Shaping a nanobody against a cyanobacterial YlxR protein

The surface this nanobody covered was a mostly helical patch on a YlxR domain-containing protein from Cyanophyceae. It had aromatic side chains in the middle, with lysines and aspartates around them. Every structure and every verdict on binding here was computed, not measured.

Target sequence: MKTNYRRCLSCRRIAPKSEFLRIIRVHPSKTIQLDQGMGRSAYVCPCASCLKTAQHKNRLGRALKVKIPDDIYDQLWERVKNVS

Starting nanobody: QVQLVESGGGSVQAGGSLRLSCAASGSIASLFATGWFRQAPGKEREGVAALGFGDGSTYYADSVKGRFTVSLDNAKNTVYLQMNSLKPEDTALYYCAARDYYSSKRLDPSKYDYWGQGTQVTVSA

Structure prediction before any mutation:
Amino acid sequence: MKTNYRRCLSCRRIAPKSEFLRIIRVHPSKTIQLDQGMGRSAYVCPCASCLKTAQHKNRLGRALKVKIPDDIYDQLWERVKNVS
Amino acid sequence: QVQLVESGGGSVQAGGSLRLSCAASGSIASLFATGWFRQAPGKEREGVAALGFGDGSTYYADSVKGRFTVSLDNAKNTVYLQMNSLKPEDTALYYCAARDYYSSKRLDPSKYDYWGQGTQVTVSA
């Protein structure tokens, strides 16, 4: 995979990383944040269907190996709600 | 493009039961959650119960826990609110609402964009 390309956690689409929402488990604190930070990361298309799948099936929690706080989902959904 | 129509309201004596229905139509595949809200005269609209479509999770206001149950019939695209052990303070106009996104504020009416017209519930002493 090209250096700046990533794969959506939900639909598996491959695209430049800038096209995705990025969720980071920050090393070493293991806190969860969006967009920037160093640590294990997951990428999700900024669309309702992909976000719904990532949340409903707990794919995001499994990918980051951590419980995802509700406020992270609130932030993600605010991004998607305003895009349409 | 979601239409919600409530039914099942009416008058009942304290201790009685009613079941409200909310029939959903239109583009319902995008819905994330539904909720029941109520408004008594002179008071603000308040959340009563909510249900997540995908995971079936349910949430209730403390004032109705143990007495009210929200449920979904996918085949009929209908959400129900079973109200048992009704009290005069449950008297209100009851609304069904829906949203097509997630929010942790499950009983906050400002987080719901689709609303029905309401059905009256009156509980006499």

Residues are numbered sequentially along each chain, without an antibody numbering scheme. At the start, the binder's Phe32 in CDR1 rested against the target's Lys52 and Trp77. In CDR3, Tyr101 and Tyr102 also met Trp77, Ser104 hydrogen-bonded to the target's Asp74, and Arg106 formed a salt bridge with its Asp70. Each round made one or more swaps in the parent, the best design so far. All swaps were in the binder, and the residues they are described as contacting belong to the target.

Round 1 tried Ser30Phe in CDR1, and the result was a predicted loss. The serine had only grazed Lys52, and with phenylalanine the model could not place the nanobody reliably. A large ring may have been awkward at this edge of the interface. The starting design remained the parent.

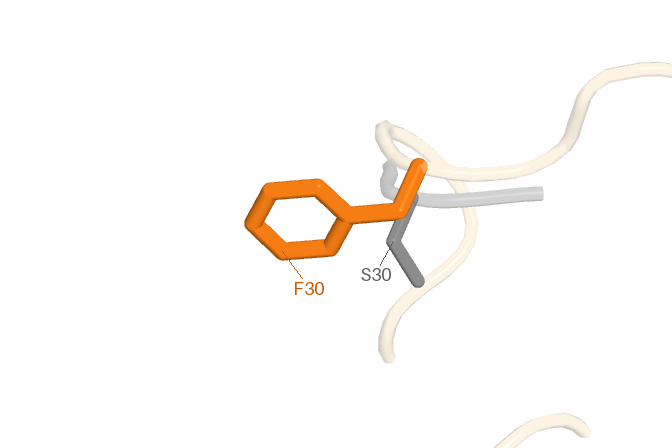
Ser30Phe, with no target residue near enough to draw; close-ups show the old side chain in gray, the new one in orange and target residues in blue. In every panel, a dashed line is a polar contact in that particular model; the text follows the consensus of the predictions, so the two can differ.

Round 2 combined Ser30Thr, Phe32Trp and Gly54Ile, giving a better predicted binder that became the parent. Thr30 brushed Lys52 just as serine had. The larger ring of Trp32 kept Lys52 and Trp77 and also reached Gln55. In CDR2, where glycine had hardly met His56, isoleucine lay against both His56 and Lys52. The added nonpolar surface probably helped, though no one swap could take the credit.

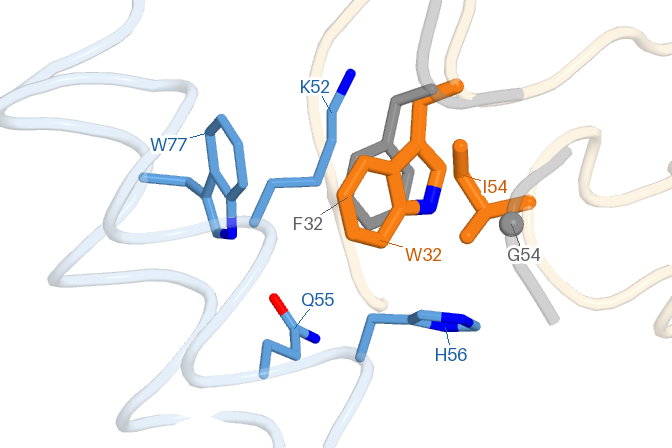
Phe32Trp and Gly54Ile beside the target's Lys52, Gln55, His56 and Trp77.

In round 3, Ile54Tyr, Ser103Gly and Ser104Asn together were predicted to be very harmful, and were dropped. No dependable complex emerged. The swaps had disturbed both the isoleucine's packing and the pair of CDR3 serines next to Asp74, so the cause could have lain in either loop.

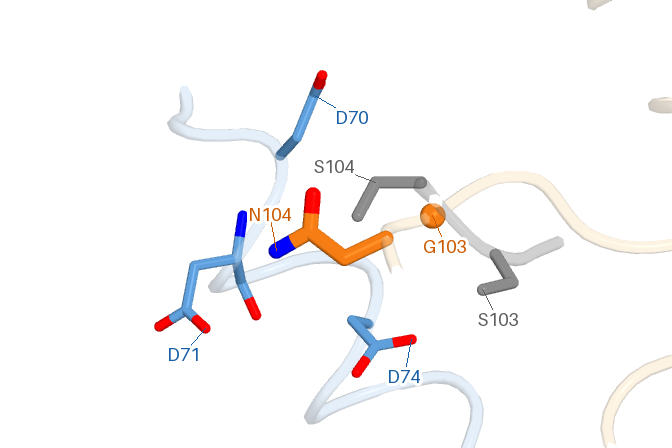
Ser104Asn and Ser103Gly near the target's Asp70, Asp71 and Asp74.

Round 4 made three CDR1 swaps, Ala29Ser, Thr30Asp and Trp32Tyr, and the variant was predicted to bind worse. Ser29 picked up a faint contact with Lys52, while Asp30 lost one despite its complementary charge. Tyr32 held Lys52 and Trp77 but no longer reached Gln55, and the unchanged Ile54 came away from His56. This thinner packing may explain the loss. The parent stayed.

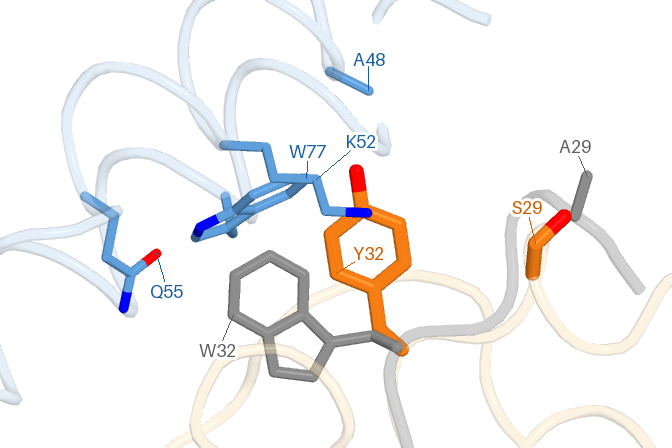
Trp32Tyr and Ala29Ser with the target's Ala48, Lys52, Gln55 and Trp77.

Round 5 tested Ser104Ala alone, and brought a large predicted loss. Ser104 had sat against Asp70 and made two hydrogen bonds to Asp74, one involving the backbone. Alanine lacks only the hydroxyl, yet the model lost confidence in the whole arrangement. That suggested the hydroxyl, a good donor for a carboxylate, helped anchor the loop. Serine was kept.

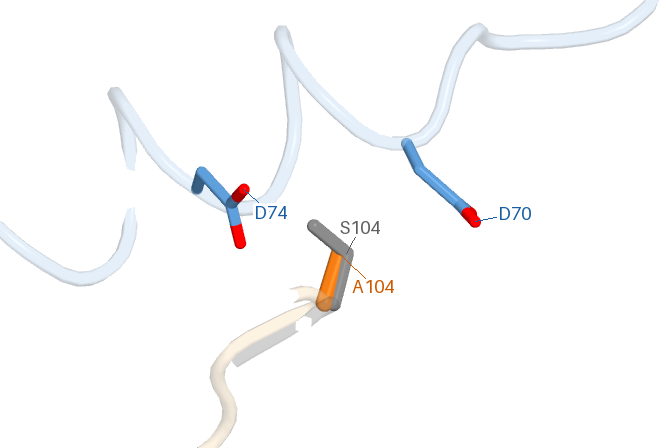
Ser104Ala next to the target's Asp70 and Asp74.

Tyr102Met, in round 6, left the nanobody far less likely to bind, by the model. The tyrosine had nestled among Gln55, Tyr73 and Trp77 and hydrogen-bonded to Asp70, whereas the methionine variant had no trustworthy placement. A flexible chain, although hydrophobic, probably could not replace a flat ring among aromatic neighbours. The swap was discarded.

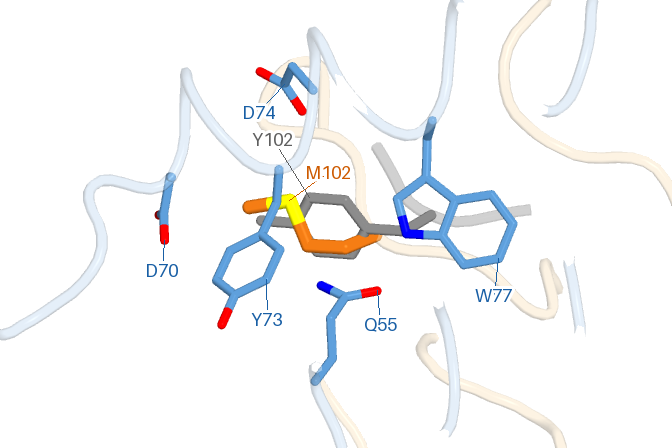
Tyr102Met amid the target's Gln55, Asp70, Tyr73, Asp74 and Trp77.

Round 7 tried Ser104Asp, which was predicted to bind much worse and was not kept. The model again found no convincing complex. Like alanine, aspartate lacks the serine's hydroxyl, and it would also bring a negative charge up to Asp70 and Asp74, where repulsion seemed likely.

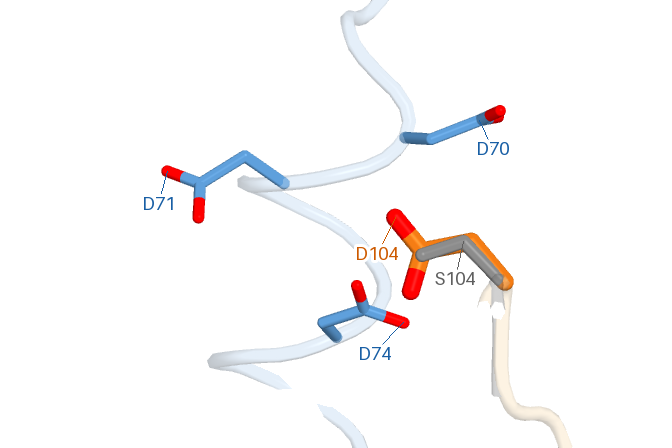
Ser104Asp laid onto the parent's pose, near the target's Asp70, Asp71 and Asp74.

Round 8 brought in Ala33Gly, Tyr101Trp and Tyr102Phe, for a predicted gain and a new parent. Position 33 in CDR1 had no lasting target contact before or after. Trp101 lay against Trp77 and Lys81, as the tyrosine had, but without its hydrogen bond to Lys81. Phe102 kept Gln55, Tyr73 and Trp77, and now pressed against Asp70 instead of hydrogen-bonding to it. With two hydrogen bonds gone and the prediction improved, the fit of these rings seemed to matter more than their hydroxyls.

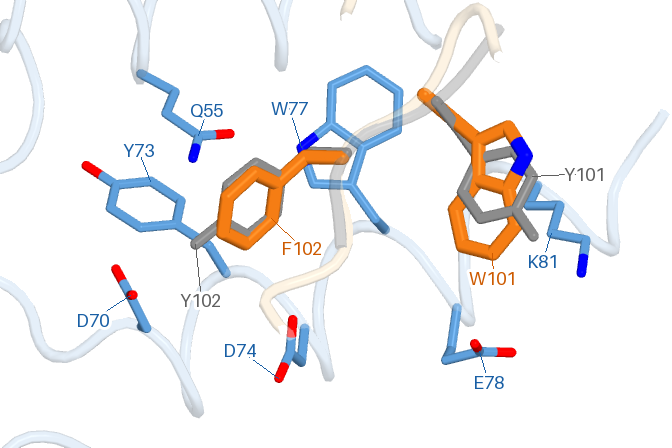
Tyr102Phe and Tyr101Trp with target residues including Asp70, Tyr73, Trp77 and Lys81.

Thr30Asp, Ile54Gly and Trp101Tyr made up round 9 and produced a poorer predicted binder. Asp30 once more lost the light touch on Lys52. Isoleucine had been lying against His56 in this parent, and glycine only skimmed it. Tyr101 met the same two residues as tryptophan, without recovering the hydrogen bond to Lys81. Less buried surface was a plausible cause, and none of the three was kept.

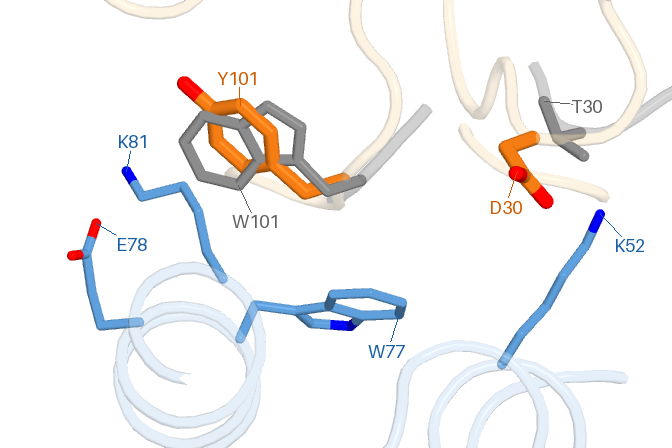
Trp101Tyr and Thr30Asp with the target's Lys52, Trp77, Glu78 and Lys81.

Round 10 restored three starting residues through Trp32Phe, Ile54Gly and Phe102Tyr, which proved harmful in the prediction. Phe32 fell short of Gln55, Gly54 made no consistent contact, and Tyr102 regained its hydrogen bond to Asp70. The binder's Phe53 took up contacts with Gln55 and His56, apparently without making up the difference. The round 8 design remained the parent.

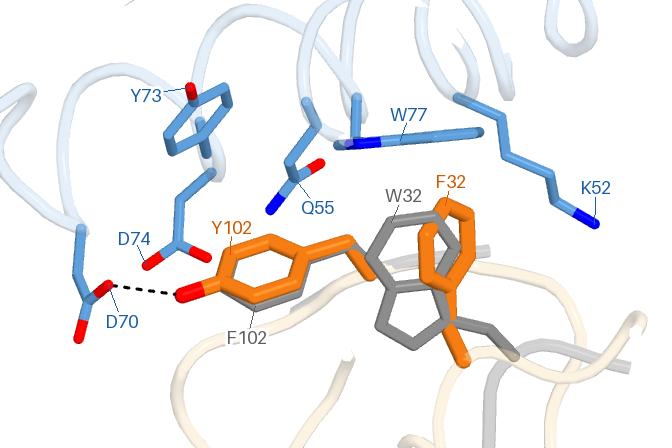
Phe102Tyr and Trp32Phe with target residues including Lys52, Gln55, Asp70 and Trp77.

Round 11 paired Thr30Ile with Phe102Asp, and the predicted loss was severe. The model could not settle on a complex, and the pair was dropped. Thr30 had been only marginally involved, so the likelier cause was at 102, where a ring touching four target residues gave way to a small acid close to Asp70.

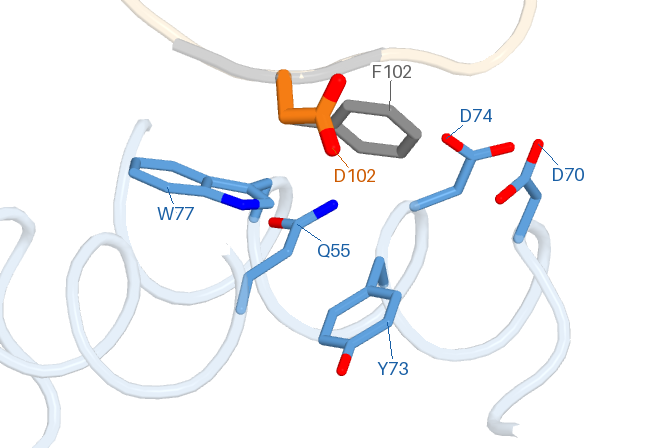
Phe102Asp laid onto the parent's pose, with the target's Gln55, Asp70, Tyr73, Asp74 and Trp77.

Ser103Tyr stood alone in round 12 and was predicted to be very harmful. Serine had just brushed Asp74, and tyrosine made fuller contact with it. The contacts did not explain the loss, but they showed that touching more of the target need not improve a prediction. Serine stayed.

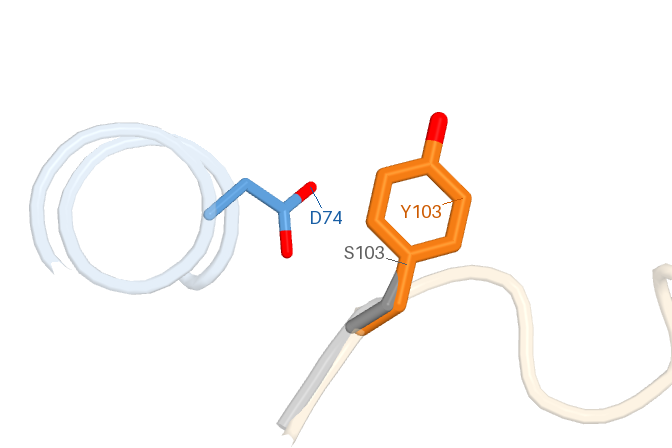
Ser103Tyr beside the target's Asp74.

In round 13, Leu31Asn and Ser103His made the nanobody more likely to bind, by the model, and both were carried forward. Asn31 in CDR1 gave up leucine's slight contact with Lys52, while His103 settled against Asp74. Elsewhere, the binder's Phe53 gained Lys52 and Trp77, and its Trp32 let go of Lys52 and Gln55. A compact polar ring may suit an aspartate neighbour better than tyrosine's longer one, but the gain could equally have come from Asn31 and the rearranged packing.

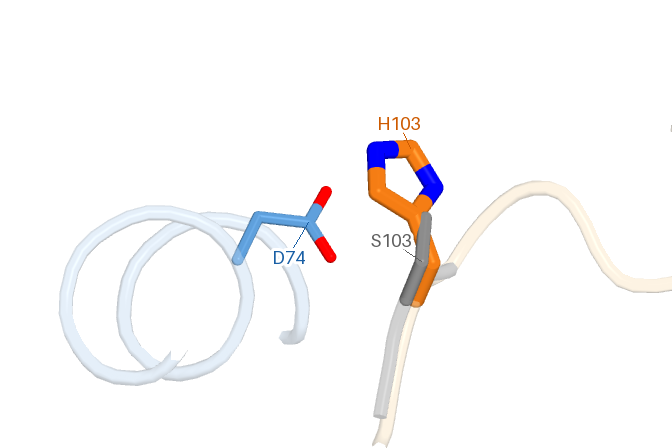
Ser103His beside the target's Asp74.

Round 14 tested Phe102Tyr by itself, and it was predicted to bind worse. Both rings met Gln55, Tyr73 and Trp77, and tyrosine again replaced packing against Asp70 with a hydrogen bond. This isolated the preference for phenylalanine, which was retained. Perhaps the bond did not repay the cost of stripping water from the hydroxyl and carboxylate.

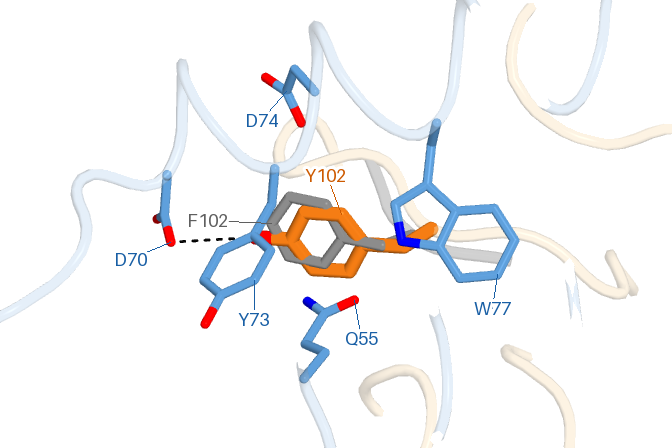
Phe102Tyr among the target's Gln55, Asp70, Tyr73, Asp74 and Trp77.

Round 15 combined Ile54Val, Phe102Tyr and Ser104Glu, giving a far poorer predicted binder that was set aside. No reliable placement was found. Valine shortened a side chain that by then touched Lys52, Gln55 and His56, and tyrosine had already been unfavorable alone. Glutamate was the strongest suspect, since it removed the serine hydroxyl and added an acid beside two target aspartates.

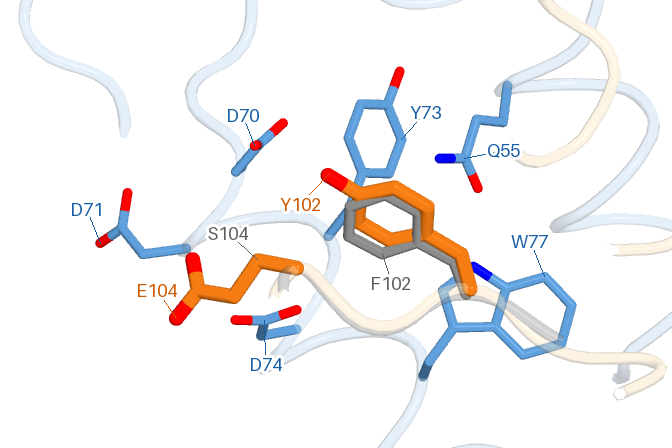
Phe102Tyr and Ser104Glu laid onto the parent's pose, with target residues including Asp70, Tyr73, Asp74 and Trp77.

Ile54Leu, the sole swap of round 16, was predicted to be helpful and entered the parent. Leucine touched the same Lys52, Gln55 and His56 as isoleucine, so the contacts offered no explanation. It branches one carbon farther from the backbone, which may have given it an easier fit against those side chains.

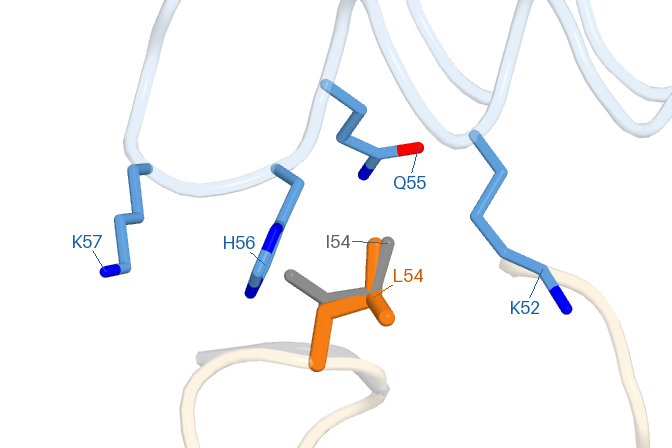
Ile54Leu with the target's Lys52, Gln55, His56 and Lys57.

Round 17 changed CDR3 with Asp100Glu, His103Ile and Asp113Asn, and the outcome was a large predicted loss. In the parent, Asp100 formed a salt bridge with Lys52, His103 lay against Asp74, and Asp113 lightly touched Lys81. The variant had no credible pose. Lengthening the bridging acid, placing a hydrophobic group by Asp74 or removing a charge near Lys81 could each have contributed. The parent stood.

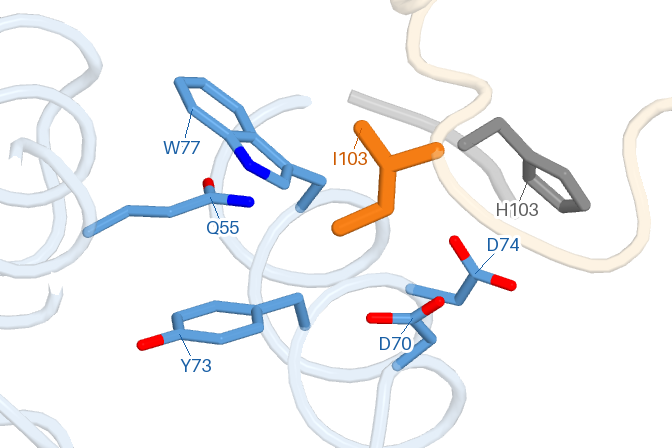
His103Ile with the target's Gln55, Asp70, Tyr73, Asp74 and Trp77.

The best design overall was the one from round 16. It carried Ser30Thr, Leu31Asn, Phe32Trp, Ala33Gly, Gly54Leu, Tyr101Trp, Tyr102Phe and Ser103His. It was predicted to bind far better than the starting nanobody, and its interface was modelled with confidence.

Final nanobody: QVQLVESGGGSVQAGGSLRLSCAASGSIATNWGTGWFRQAPGKEREGVAALGFLDGSTYYADSVKGRFTVSLDNAKNTVYLQMNSLKPEDTALYYCAARDWFHSKRLDPSKYDYWGQGTQVTVSA

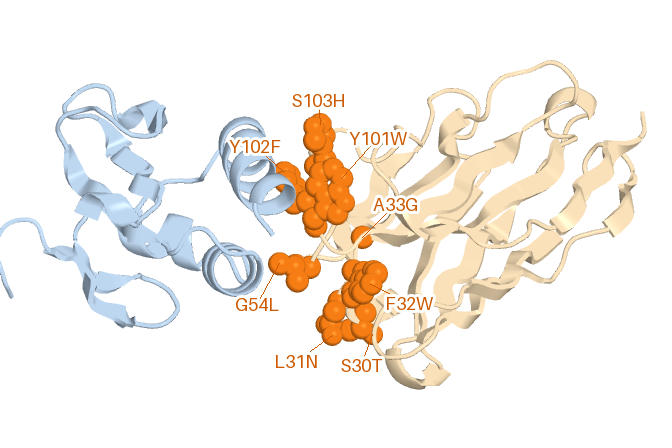
The whole final complex, with the target in pale blue, the binder in pale orange and side chains that differ from the start as orange spheres.

The predictions favored a binder that surrounded the target's Trp77 with rings, supplied by Phe53, Trp101 and Phe102. At 102, phenylalanine did better than tyrosine, and tyrosine far better than methionine. Tryptophan at 101 and at 32 arrived only alongside other swaps, and Trp32 was no longer a main contact by the end. At binder position 54, the preference was for an aliphatic side chain against the target's Lys52, Gln55 and His56, with leucine ahead of isoleucine.

On the acidic side, the model favored the small hydroxyl of Ser104, hydrogen-bonded to the target's Asp74, with His103 beside it. Two salt bridges completed the interface, from binder Arg106 to target Asp70 and from binder Asp100 to target Lys52, although neither was tested alone. The predictions argued against replacing Ser104, as every variant that did so fared much worse. They also disfavored losing the ring at 102, bringing acids toward the target's aspartates, and placing tyrosine at 103 or phenylalanine at 30.